# Nanobody edits against a CBS domain-containing protein from *Acrasis kona*

The target is a CBS domain-containing protein from the amoeba *Acrasis kona*, and the binder is a nanobody. Residues are numbered sequentially along each chain as shown.

Target sequence: MTKQISDILKGRSGRKIITLTPNHNLADAVEIMARHNIHHIPIIEADSDKDSPNGRLQGIISDRDLRLHSRSPFDYGPGVRNNNDTMEKAVSDIMNDLNNHTISTIMTKSMVLTLKEDDSIINAIDVMKEADVSAIIITKDKNEIVDIVTRTDIMDVLKSIL

Starting nanobody, the first incumbent: DVQLVESGGGLVQAGGSLRVSCAASGRTFSLGDVGWFRQAPGKEREFVAAINWGGGSTYYADSVKGRFTISRDSAKNTVYLQMNSLKPEDTAVYYCAAEKALIINGYDDPEDYFYWGQGTQVTVSS

Co-folded model of the target and the binder:
């Protein structure tokens, strides 16, 4: 018996999909991840199409992408970490950077892996491991987003059968 | 940030029409979904309608389909709710709400909206 991605999704008909656009800034991504308690945000085209009312996938941004961005040399300097003036400047620099860069600058475009509802859960696991990603976006015709499946979703299925 | 101000509420007879407006100001280009919710005295806030700010896709509660129309005017940063064939049970405070994210399959949950207006009273007399 082959378990499909649709088997994960059918238990959550009407699941929310929280999305942003390439033109939102990184501060928006941080805020939305925190506000909605999510770690991956699909990035959709801002100008929705009547043929694809959910929006067409452009990329994905993760908390890992934001952490890797924050390790940029402009965010670190020796000695910055050890006093109140240094902390205030470090926070100010981080906030300025997040507000002044769009999601399009760091979102994963070439690593956006999509599957369909009738693809296998094993295939999803293989893709996650091979590409070192923790989420896969589920799409239908014209790259329209349907859902997102995370490593946690797969672990929950595994837990339910063990 | 974003601020929302509702206007256009009032008293109207059953069967009548009314249009309420939600004017958005501030960082409005970052808006995703804008919705209308309503709350009658002693009841929980309920979903009425939502519109995707960028693309214009619209969604309605079953109780208002065919009677209410949500629309936007991007040049004025304003969302409208045209309410036709009003009934006494439509009496409520109408709230405009917005979120930066576009919320697929979740546009009807008030907990997903971060920005809220102060509300405008709509009263439908029998």
């Amino acid at each position: 018996m082959t378990k499909q991605i649709s088997d994960i999704l059918k238990g959550r008909s009407g699941r929310k999909i929280i999305t942003l656009t390439p033109n939102h800034n990184l501060a928006d991504a941080v805020e939305i991840m925190a506000r909605h308690n999510i770690h991956h945000i699909p990035i959709i085209e801002a100008d929705s199409d009547k043929d694809s009312p959910n929006g067409r996938l452009q990329g994905i941004i993760s908390d890992r992408d934001l952490r890797l961005h924050s390790r940029s040399p402009f965010d670190y300097g020796p000695g910055v970490r050890n006093n109140n003036d240094t902390m205030e400047k470090a926070v100010s620099d981080i906030m300025n950077d997040l507000n002044n860069h769009t999601i399009s600058t760091i979102m994963t475009k070439s690593m956006v892996l999509t599957l369909k509802e009738d693809d296998s859960i094993i295939n999803a696991i293989d893709v996650m491991k091979e590409a070192d990603v923790s989420a896969i976006i589920i799409t239908k015709d014209k790259n329209e987003i349907v859902d997102i499946v995370t490593r946690t979703d797969i672990m929950d299925v595994l837990k339910s059968i063990l | 940030d974003v601020q929302l101000v509702e206007s256009g509420g009032g008293l109207v007879q059953a069967g009548g029409s009314l249009r309420v407006s939600c004017a958005a100001s501030g960082r409005t280009f970052s808006l995703g979904d804008v919705g209308w919710f309503r709350q009658a005295p002693g009841k929980e806030r309920e979903f009425v309608a939502a519109i995707n700010w960028g693309g214009g896709s619209t969604y309605y509660a079953d109780s208002v389909k065919g009677r209410f129309t949500i629309s936007r005017d991007s040049a004025k940063n304003t969302v409208y709710l045209q309410m036709n064939s009003l009934k006494p049970e439509d009496t409520a405070v109408y709230y405009c709400a917005a979120e930066k994210a576009l919320i697929i399959n979740g546009y009807d949950d008030p907990e997903d909206y971060f920005y809220w207006g102060q509300g405008t009273q709509v009263t439908v007399s029998s």

Every structure described here was modelled, and every effect on binding was predicted from those modelled interfaces; nothing was measured.

## 1. Ser57Gly with Asp112Asn

Two edits were made to the starting nanobody. Ser57, in CDR2, made only slight contact with the target's Ser48 and Pro53. Asp112, in CDR3, packed against the target's Lys16 and formed a salt bridge with it.

Together, the edits were predicted to strengthen binding, and this mutant became the incumbent. Gly57 had no lasting contact with the target. Asn112 still packed against Lys16 and replaced the salt bridge with a hydrogen bond. A neutral amide may suit this spot because it keeps a polar link to Lys16 without needing a buried charge, though the pair does not show which edit helped.

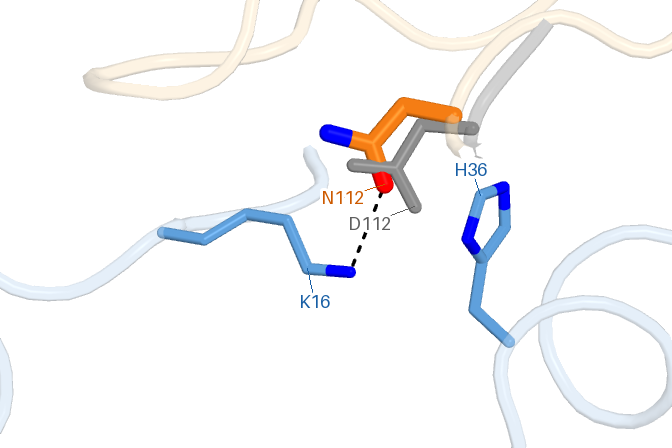
Asp112Asn beside the target's Lys16 and His36, with the old side chain in gray, the new one in orange and the target's residues in blue. Throughout, dashed lines are the polar contacts of just the one model drawn; only those that persist from model to model count as bonds in the text.

## 2. Arg27Asp with Asn105Gly

Arg27, in CDR1, formed a salt bridge with the target's Asp28. Asn105, in CDR3, packed on the target's Gly14, and its side chain hydrogen-bonded to the backbone of Arg15. This mutant replaced the first with an acid and removed the side chain of the second.

Binding was predicted to weaken greatly, so the incumbent stayed. The model did not settle on a reliable arrangement, so no new contacts can be described. Asp27 would have placed a negative charge near Asp28, and Gly105 had no side chain to reach Arg15; either could have contributed.

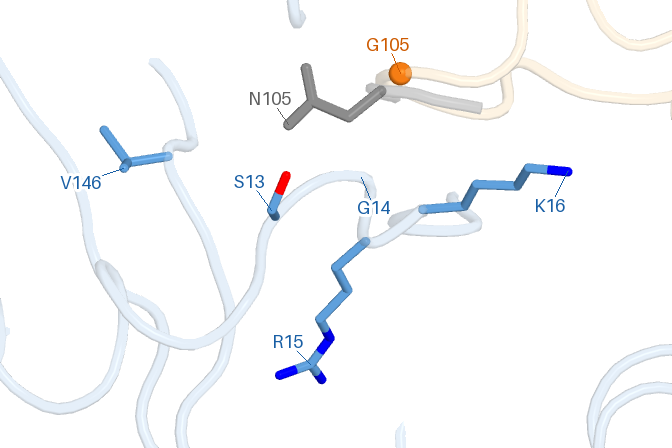
Asn105Gly near the target's Ser13, Gly14, Arg15, Lys16 and Val146.

## 3. Arg27Ser with Leu102Asn

The incumbent's Arg27 still paired with the target's Asp28. Leu102, in CDR3, packed on the target's Leu20 and Ile44, while its backbone hydrogen-bonded with Thr19. Both residues were exchanged for smaller, polar ones.

This mutant was predicted to bind more strongly than the incumbent and replaced it. Ser27 made no steady contact, while Asn102 kept the backbone-to-backbone hydrogen bond with Thr19. Elsewhere, the binder's Asn52 side chain bonded to the backbone of Pro53, the Gly56 backbone bonded to Ser48, and Ala101 packed on Leu20. Arg27's salt bridge may have been dispensable because Lys100 also paired with Asp28. The contacts do not separate the two edits.

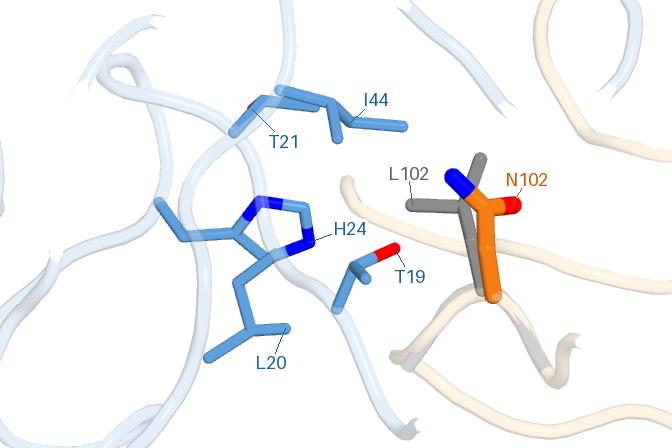
Leu102Asn near the target's Thr19, Leu20, Thr21, His24 and Ile44.

## 4. Gly56Asp with Phe114Asp

Gly56, in CDR2, used its backbone to hydrogen-bond to the target's Ser48. Phe114, in CDR3, packed on the target's Arg35. Here both became aspartate.

The result was a predicted weakening, and the incumbent was kept. Asp56 gained contacts, bonding to Ser48 and to the backbone of Asp49 and packing around Ser48, Asp49 and Lys50. Asp114 formed a salt bridge with Arg35 but also lay close to the target's Glu31, while the binder's Glu99 no longer packed on Arg35. Repulsion between Asp114 and Glu31 may have offset some of the new attraction.

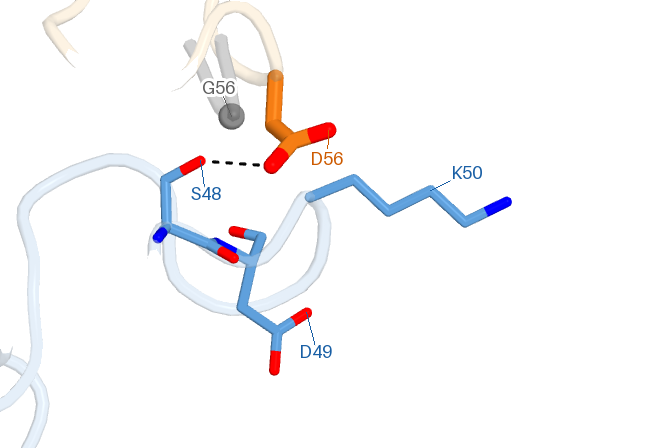
Gly56Asp near the target's Ser48, Asp49 and Lys50.

## 5. Tyr59Thr with Asn112Asp

Tyr59, in CDR2, lightly touched the target's Pro53 and Asn54. Asn112 hydrogen-bonded to Lys16 and packed on it. The second edit restored the aspartate of the starting nanobody.

The mutant was predicted to bind less well than the incumbent, which remained in place. Thr59 made no steady contact. Asp112 regained its salt bridge with Lys16, but the contacts of Asn52 with Pro53, Gly56 with Ser48 and Ala101 with Leu20 disappeared. The restored charge pair evidently did not make up for the other changes in the model, although the loss cannot be assigned to one edit.

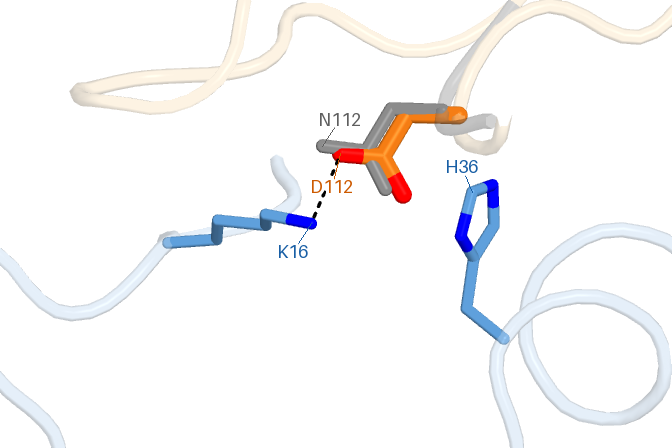
Asn112Asp beside the target's Lys16 and His36.

## 6. Ile104Asn with Asn112Trp

Ile104, in CDR3, paired backbone to backbone with the target's Ile17 and packed on Ile17 and Asn54. Asn112 held Lys16 through a hydrogen bond and packing. The mutant had a polar residue at 104 and a large aromatic one at 112.

Predicted binding fell sharply, leaving the incumbent unchanged. No dependable binding arrangement emerged from which to read new contacts. Losing the hydrophobic side chain that packed on Ile17 is a plausible cause, but the bulky Trp112 may also have been harmful.

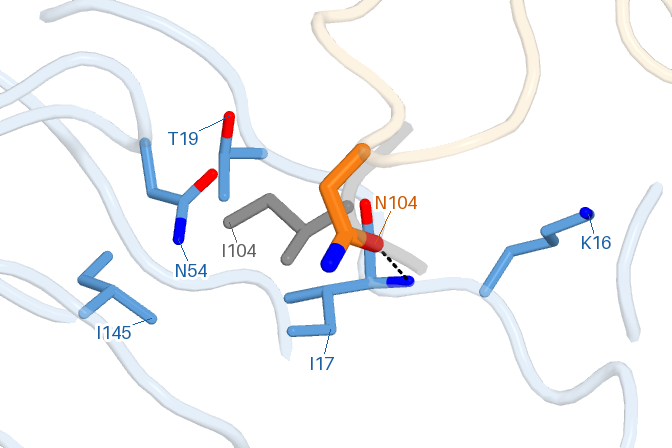
Ile104Asn near the target's Lys16, Ile17, Thr19, Asn54 and Ile145.

## 7. Lys100Pro with Ile103Val

Lys100, in CDR3, formed salt bridges with the target's Asp28 and Glu31, and its backbone hydrogen-bonded to His24. Ile103, also in CDR3, packed on the target's Lys16 and Ile18.

For this pair, a large weakening of binding was predicted, and the incumbent stayed. Pro100 kept the backbone bond to His24 but lost both salt bridges. Val103 packed on the same residues as Ile103 had. Asn102 gained a side-chain hydrogen bond to Thr19, while Glu99 stopped packing on Arg35. The missing positive charge opposite two acids is the likeliest explanation, though Val103 was not tested separately.

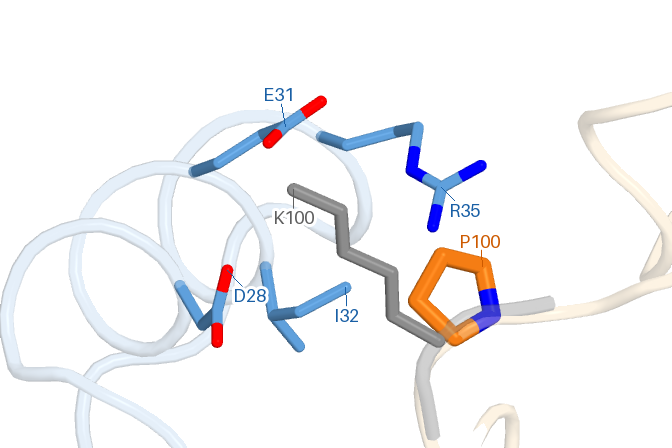
Lys100Pro near the target's Asp28, Glu31, Ile32 and Arg35.

## 8. Asn52Arg with Ile103Met

Asn52, in CDR2, hydrogen-bonded through its side chain to the backbone of the target's Pro53. Ile103 packed on Lys16 and Ile18. Both positions received longer side chains.

The incumbent survived again, as this mutant was predicted to weaken binding. Arg52 kept the bond to Pro53, and Met103 kept its packing on Ile18 but not on Lys16. Asn102 gained a hydrogen bond to Thr19; Gly56 lost its bond to Ser48, and Ala101 its packing on Leu20. These mixed changes do not clearly explain the result.

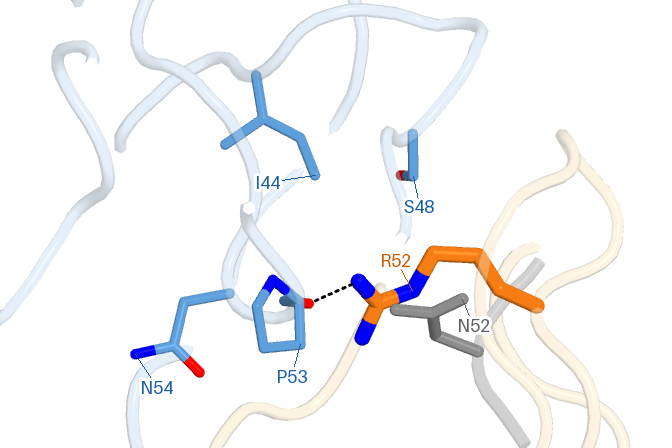
Asn52Arg near the target's Ile44, Ser48, Pro53 and Asn54.

## 9. Ser30Thr with Ile104Pro

Ser30, in CDR1, only grazed the target's His24. Ile104 still paired with Ile17 through its backbone and packed on Ile17 and Asn54. The edits added a methyl group at 30 and put proline at 104.

This mutant was predicted to be much weaker, so it was not carried forward. Its modelled placement was too uncertain to give new contacts. As with Ile104Asn, the edit removed isoleucine's hydrophobic side chain from its place against Ile17, which may have contributed. Ser30Thr was not isolated.

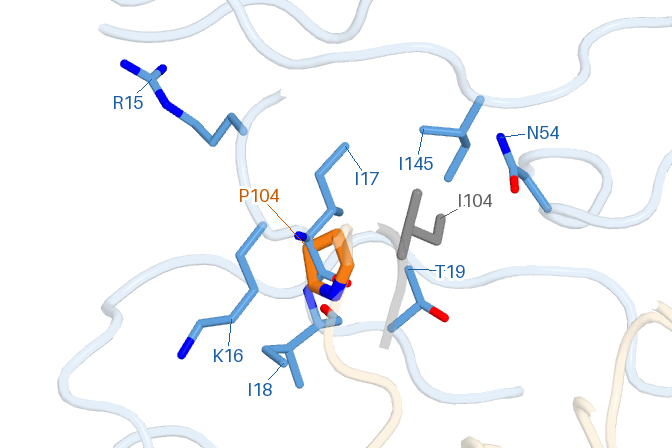
Ile104Pro laid onto the earlier design's pose, near the target's Arg15, Lys16, Ile17, Ile18, Thr19, Asn54 and Ile145.

## 10. Phe114Asn with Tyr115Gln

Phe114 packed on the target's Arg35, and its CDR3 neighbor Tyr115 lightly touched Glu31 and Arg35. Both aromatic residues were replaced by polar amides.

Predicted binding was essentially unchanged, and the incumbent was retained. Asn114 still packed on Arg35, while Gln115 had no steady contact. Lys100 newly packed on Asp28 and Ile32, and Asn102 on Ile44; contacts from Gly56 to Ser48, Glu99 to Arg35 and Ala101 to Leu20 were lost. These gains and losses may have roughly balanced.

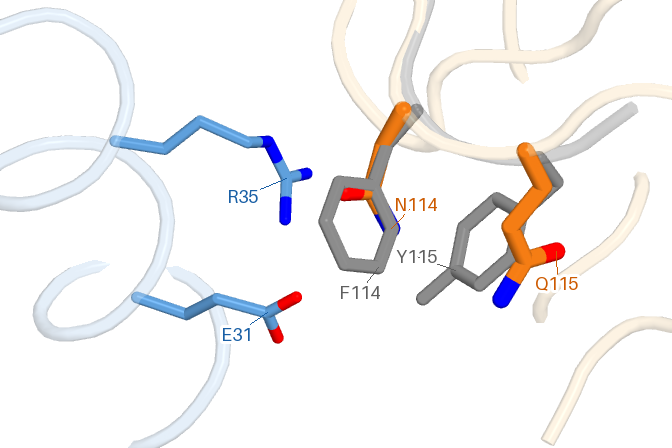
Phe114Asn and Tyr115Gln near the target's Glu31 and Arg35.

## 11. Gly57Val with Asn105Thr

Gly57 only skimmed the target's Pro53. Asn105 packed on Gly14 and used its side chain to hydrogen-bond to the backbone of Arg15. Both new residues were branched.

The mutant was predicted to weaken binding by a wide margin and was set aside. Val57 packed on Pro53. Thr105 bonded to the backbone of Ile17 and packed there, leaving Gly14 and Arg15. Asn52, Gly56 and Ile103 also lost contacts with Pro53, Ser48 and Lys16, respectively. Thr105's shorter side chain may not replace asparagine's reach, but Val57 could share the blame.

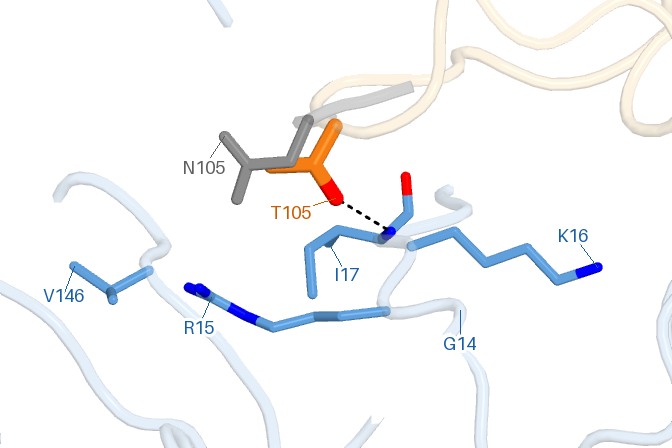
Asn105Thr near the target's Gly14, Arg15, Lys16, Ile17 and Val146.

## 12. Glu99Tyr with Asn112Leu

Glu99, in CDR3, packed on the target's Ile32 and Arg35 and formed a salt bridge with Arg35. Asn112 hydrogen-bonded to Lys16 and packed on it. These became an aromatic and a hydrophobic residue.

A severe loss of binding was predicted, and the incumbent held. Tyr99 packed on Ile32 and bonded to His36, but the salt bridge was gone. Leu112 made only slight contact with Lys16 and His36. The binder's Asp109 gained a salt bridge with Lys16, and Asn102 packed on Ile44, while contacts by Gly56, Ala101 and Ile103 were lost. Both edits gave up polar or charged partners for basic target residues, a likely shared cause.

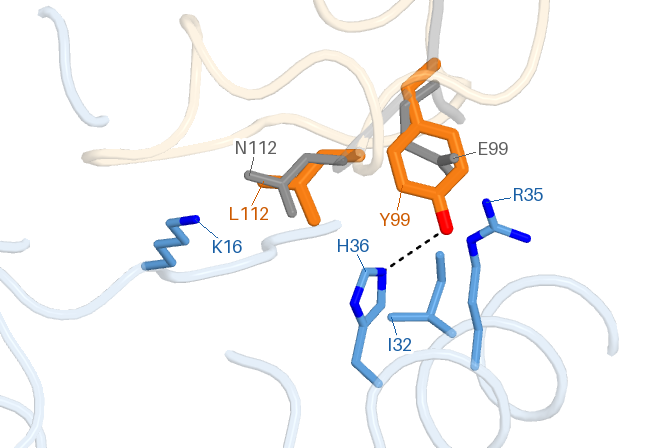
Glu99Tyr and Asn112Leu near the target's Lys16, Ile32, Arg35 and His36.

## 13. Asp33Ala with Gly106Ser

Asp33, in CDR1, and Gly106, in CDR3, had no steady contact with the target. One edit removed a charge; the other added a small polar side chain.

This mutant was predicted to strengthen binding and became the incumbent. Ala33 remained without contact, while Ser106 packed on Lys16. Gly57 paired with Pro53 through their backbones, Tyr59 hydrogen-bonded to Asn54, and Asn102's side chain bonded to Thr19. In exchange, Asn52, Gly56 and Ile103 lost their contacts with Pro53, Ser48 and Lys16. Ser106 offered a side chain where glycine had none, which may have helped; the role of Ala33 is unclear.

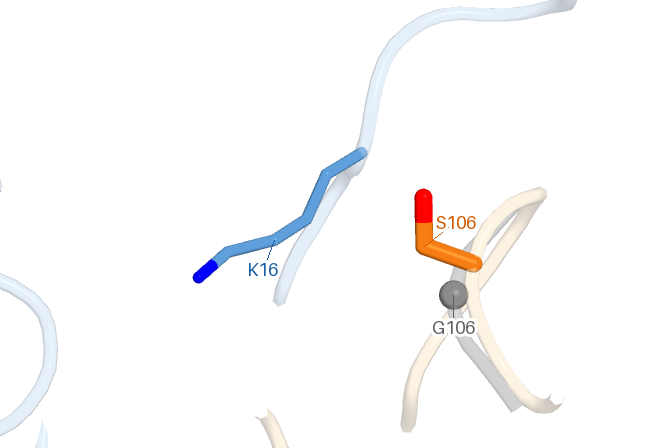
Gly106Ser beside the target's Lys16.

## 14. Tyr59Ser with Ser106Asn

Tyr59 now hydrogen-bonded to the target's Asn54, and Ser106 packed on Lys16. The edits shortened the first side chain and lengthened the second.

Weaker binding was predicted, and the incumbent was not replaced. Ser59 made no steady contact, whereas Asn106 still packed on Lys16. Asn105 also lost its side-chain bond to the backbone of Val146. Serine was probably too short to keep tyrosine's link to Asn54, though the change at 106 may also have mattered.

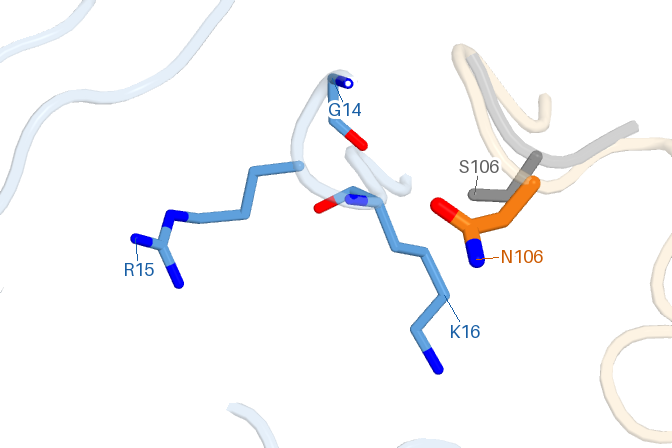
Ser106Asn near the target's Gly14, Arg15 and Lys16.

## 15. Gly56Ser with Asn102Asp

Gly56 made slight contact with Ser48 and Pro53. Asn102 hydrogen-bonded to Thr19 through both its backbone and its side chain. The second edit exchanged a neutral amide for an acid of similar size.

The incumbent stayed, because predicted binding dropped steeply. The model gave no trustworthy set of new contacts. A negative charge at 102 may have been costly beside uncharged Thr19, but Gly56Ser was changed at the same time.

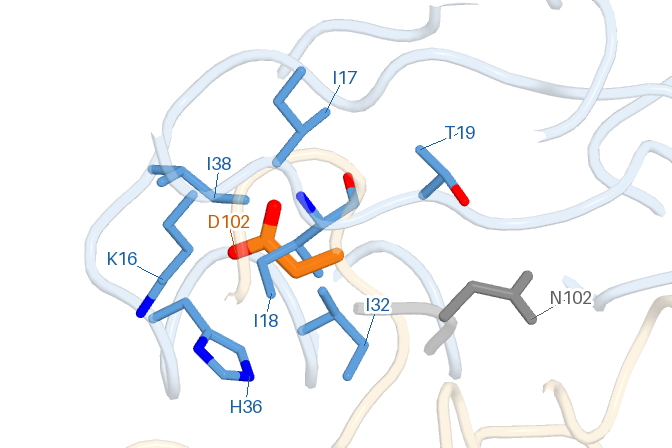
Asn102Asp laid onto the earlier design's pose, near the target's Lys16, Ile17, Ile18, Thr19, Ile32, His36 and Ile38.

## 16. Gly54Phe with Gly56Ala

Gly54, in CDR2, lightly touched the target's Thr21 and Ile44, and Gly56 did the same with Ser48 and Pro53. Both glycines gained side chains, one large and aromatic, the other small.

No meaningful change in binding was predicted, so the incumbent remained. Phe54 packed on Thr21 and His24, and Ala56 on Lys50. However, Lys100 lost its backbone bond to His24, and Asn102 its side-chain bond to Thr19. Those losses may have cancelled the added packing.

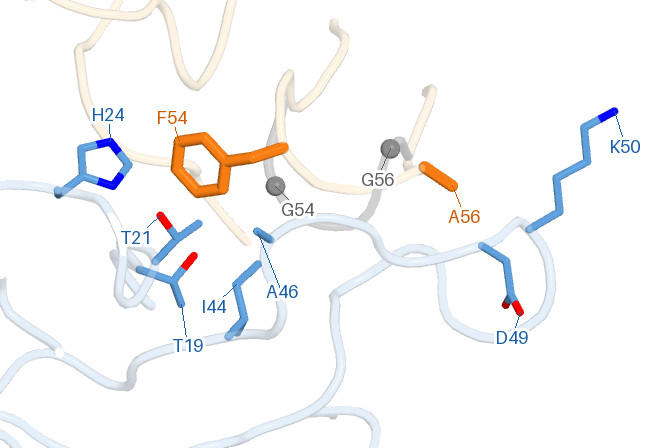
Gly54Phe and Gly56Ala near the target's Thr19, Thr21, His24, Ile44, Ala46, Asp49 and Lys50.

## The final design

The best design was the mutant from the thirteenth trial. It carried Arg27Ser, Asp33Ala, Ser57Gly, Leu102Asn, Gly106Ser and Asp112Asn, and was predicted to bind far more strongly than the starting nanobody.

Final sequence: DVQLVESGGGLVQAGGSLRVSCAASGSTFSLGAVGWFRQAPGKEREFVAAINWGGGGTYYADSVKGRFTISRDSAKNTVYLQMNSLKPEDTAVYYCAAEKANIINSYDDPENYFYWGQGTQVTVSS

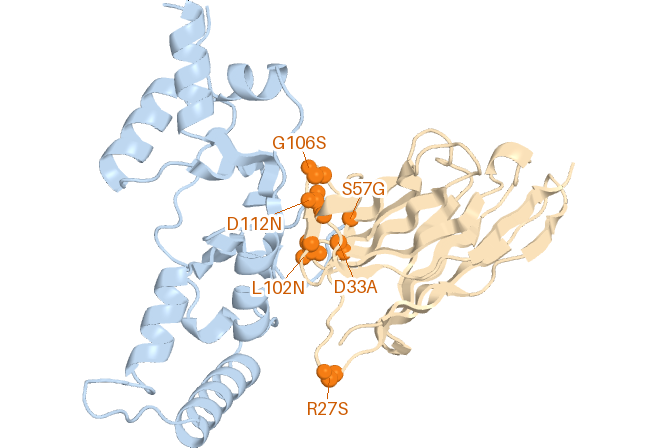
The whole final complex, with the target in pale blue, the binder in pale orange and the side chains that differ from the start as orange spheres.

## What this target wants from a binder

The predictions favor a CDR3-led interface. Lys100 faces the target's acidic Asp28 and Glu31, while Glu99 faces Arg35; keeping these opposite charges is the safer choice. Ile104 packs on Ile17, and both replacements tried there came with large predicted losses. A hydrophobic side chain is therefore favored, although each replacement had a companion edit.

Asparagine appears well suited to three CDR3 positions. At 102 it bonds to Thr19, at 105 it reaches the backbone of Arg15 and Val146, and at 112 it bonds to Lys16. Aspartate at 102 or 112, and glycine or threonine at 105, all appeared in weaker mutants. At 106, a small serine against Lys16 is favored.

CDR2 plays a supporting role: Gly57 pairs with Pro53, and Tyr59 reaches Asn54. Shortening Tyr59 looks unwise. Position 114 tolerated asparagine alongside Tyr115Gln, but aspartate there came near Glu31 in a weaker mutant. A salt bridge at Asp28 from position 27 seems unnecessary while Lys100 is present, but an acid there is best avoided. Because edits were tested in pairs, these remain leads about single residues rather than settled rules.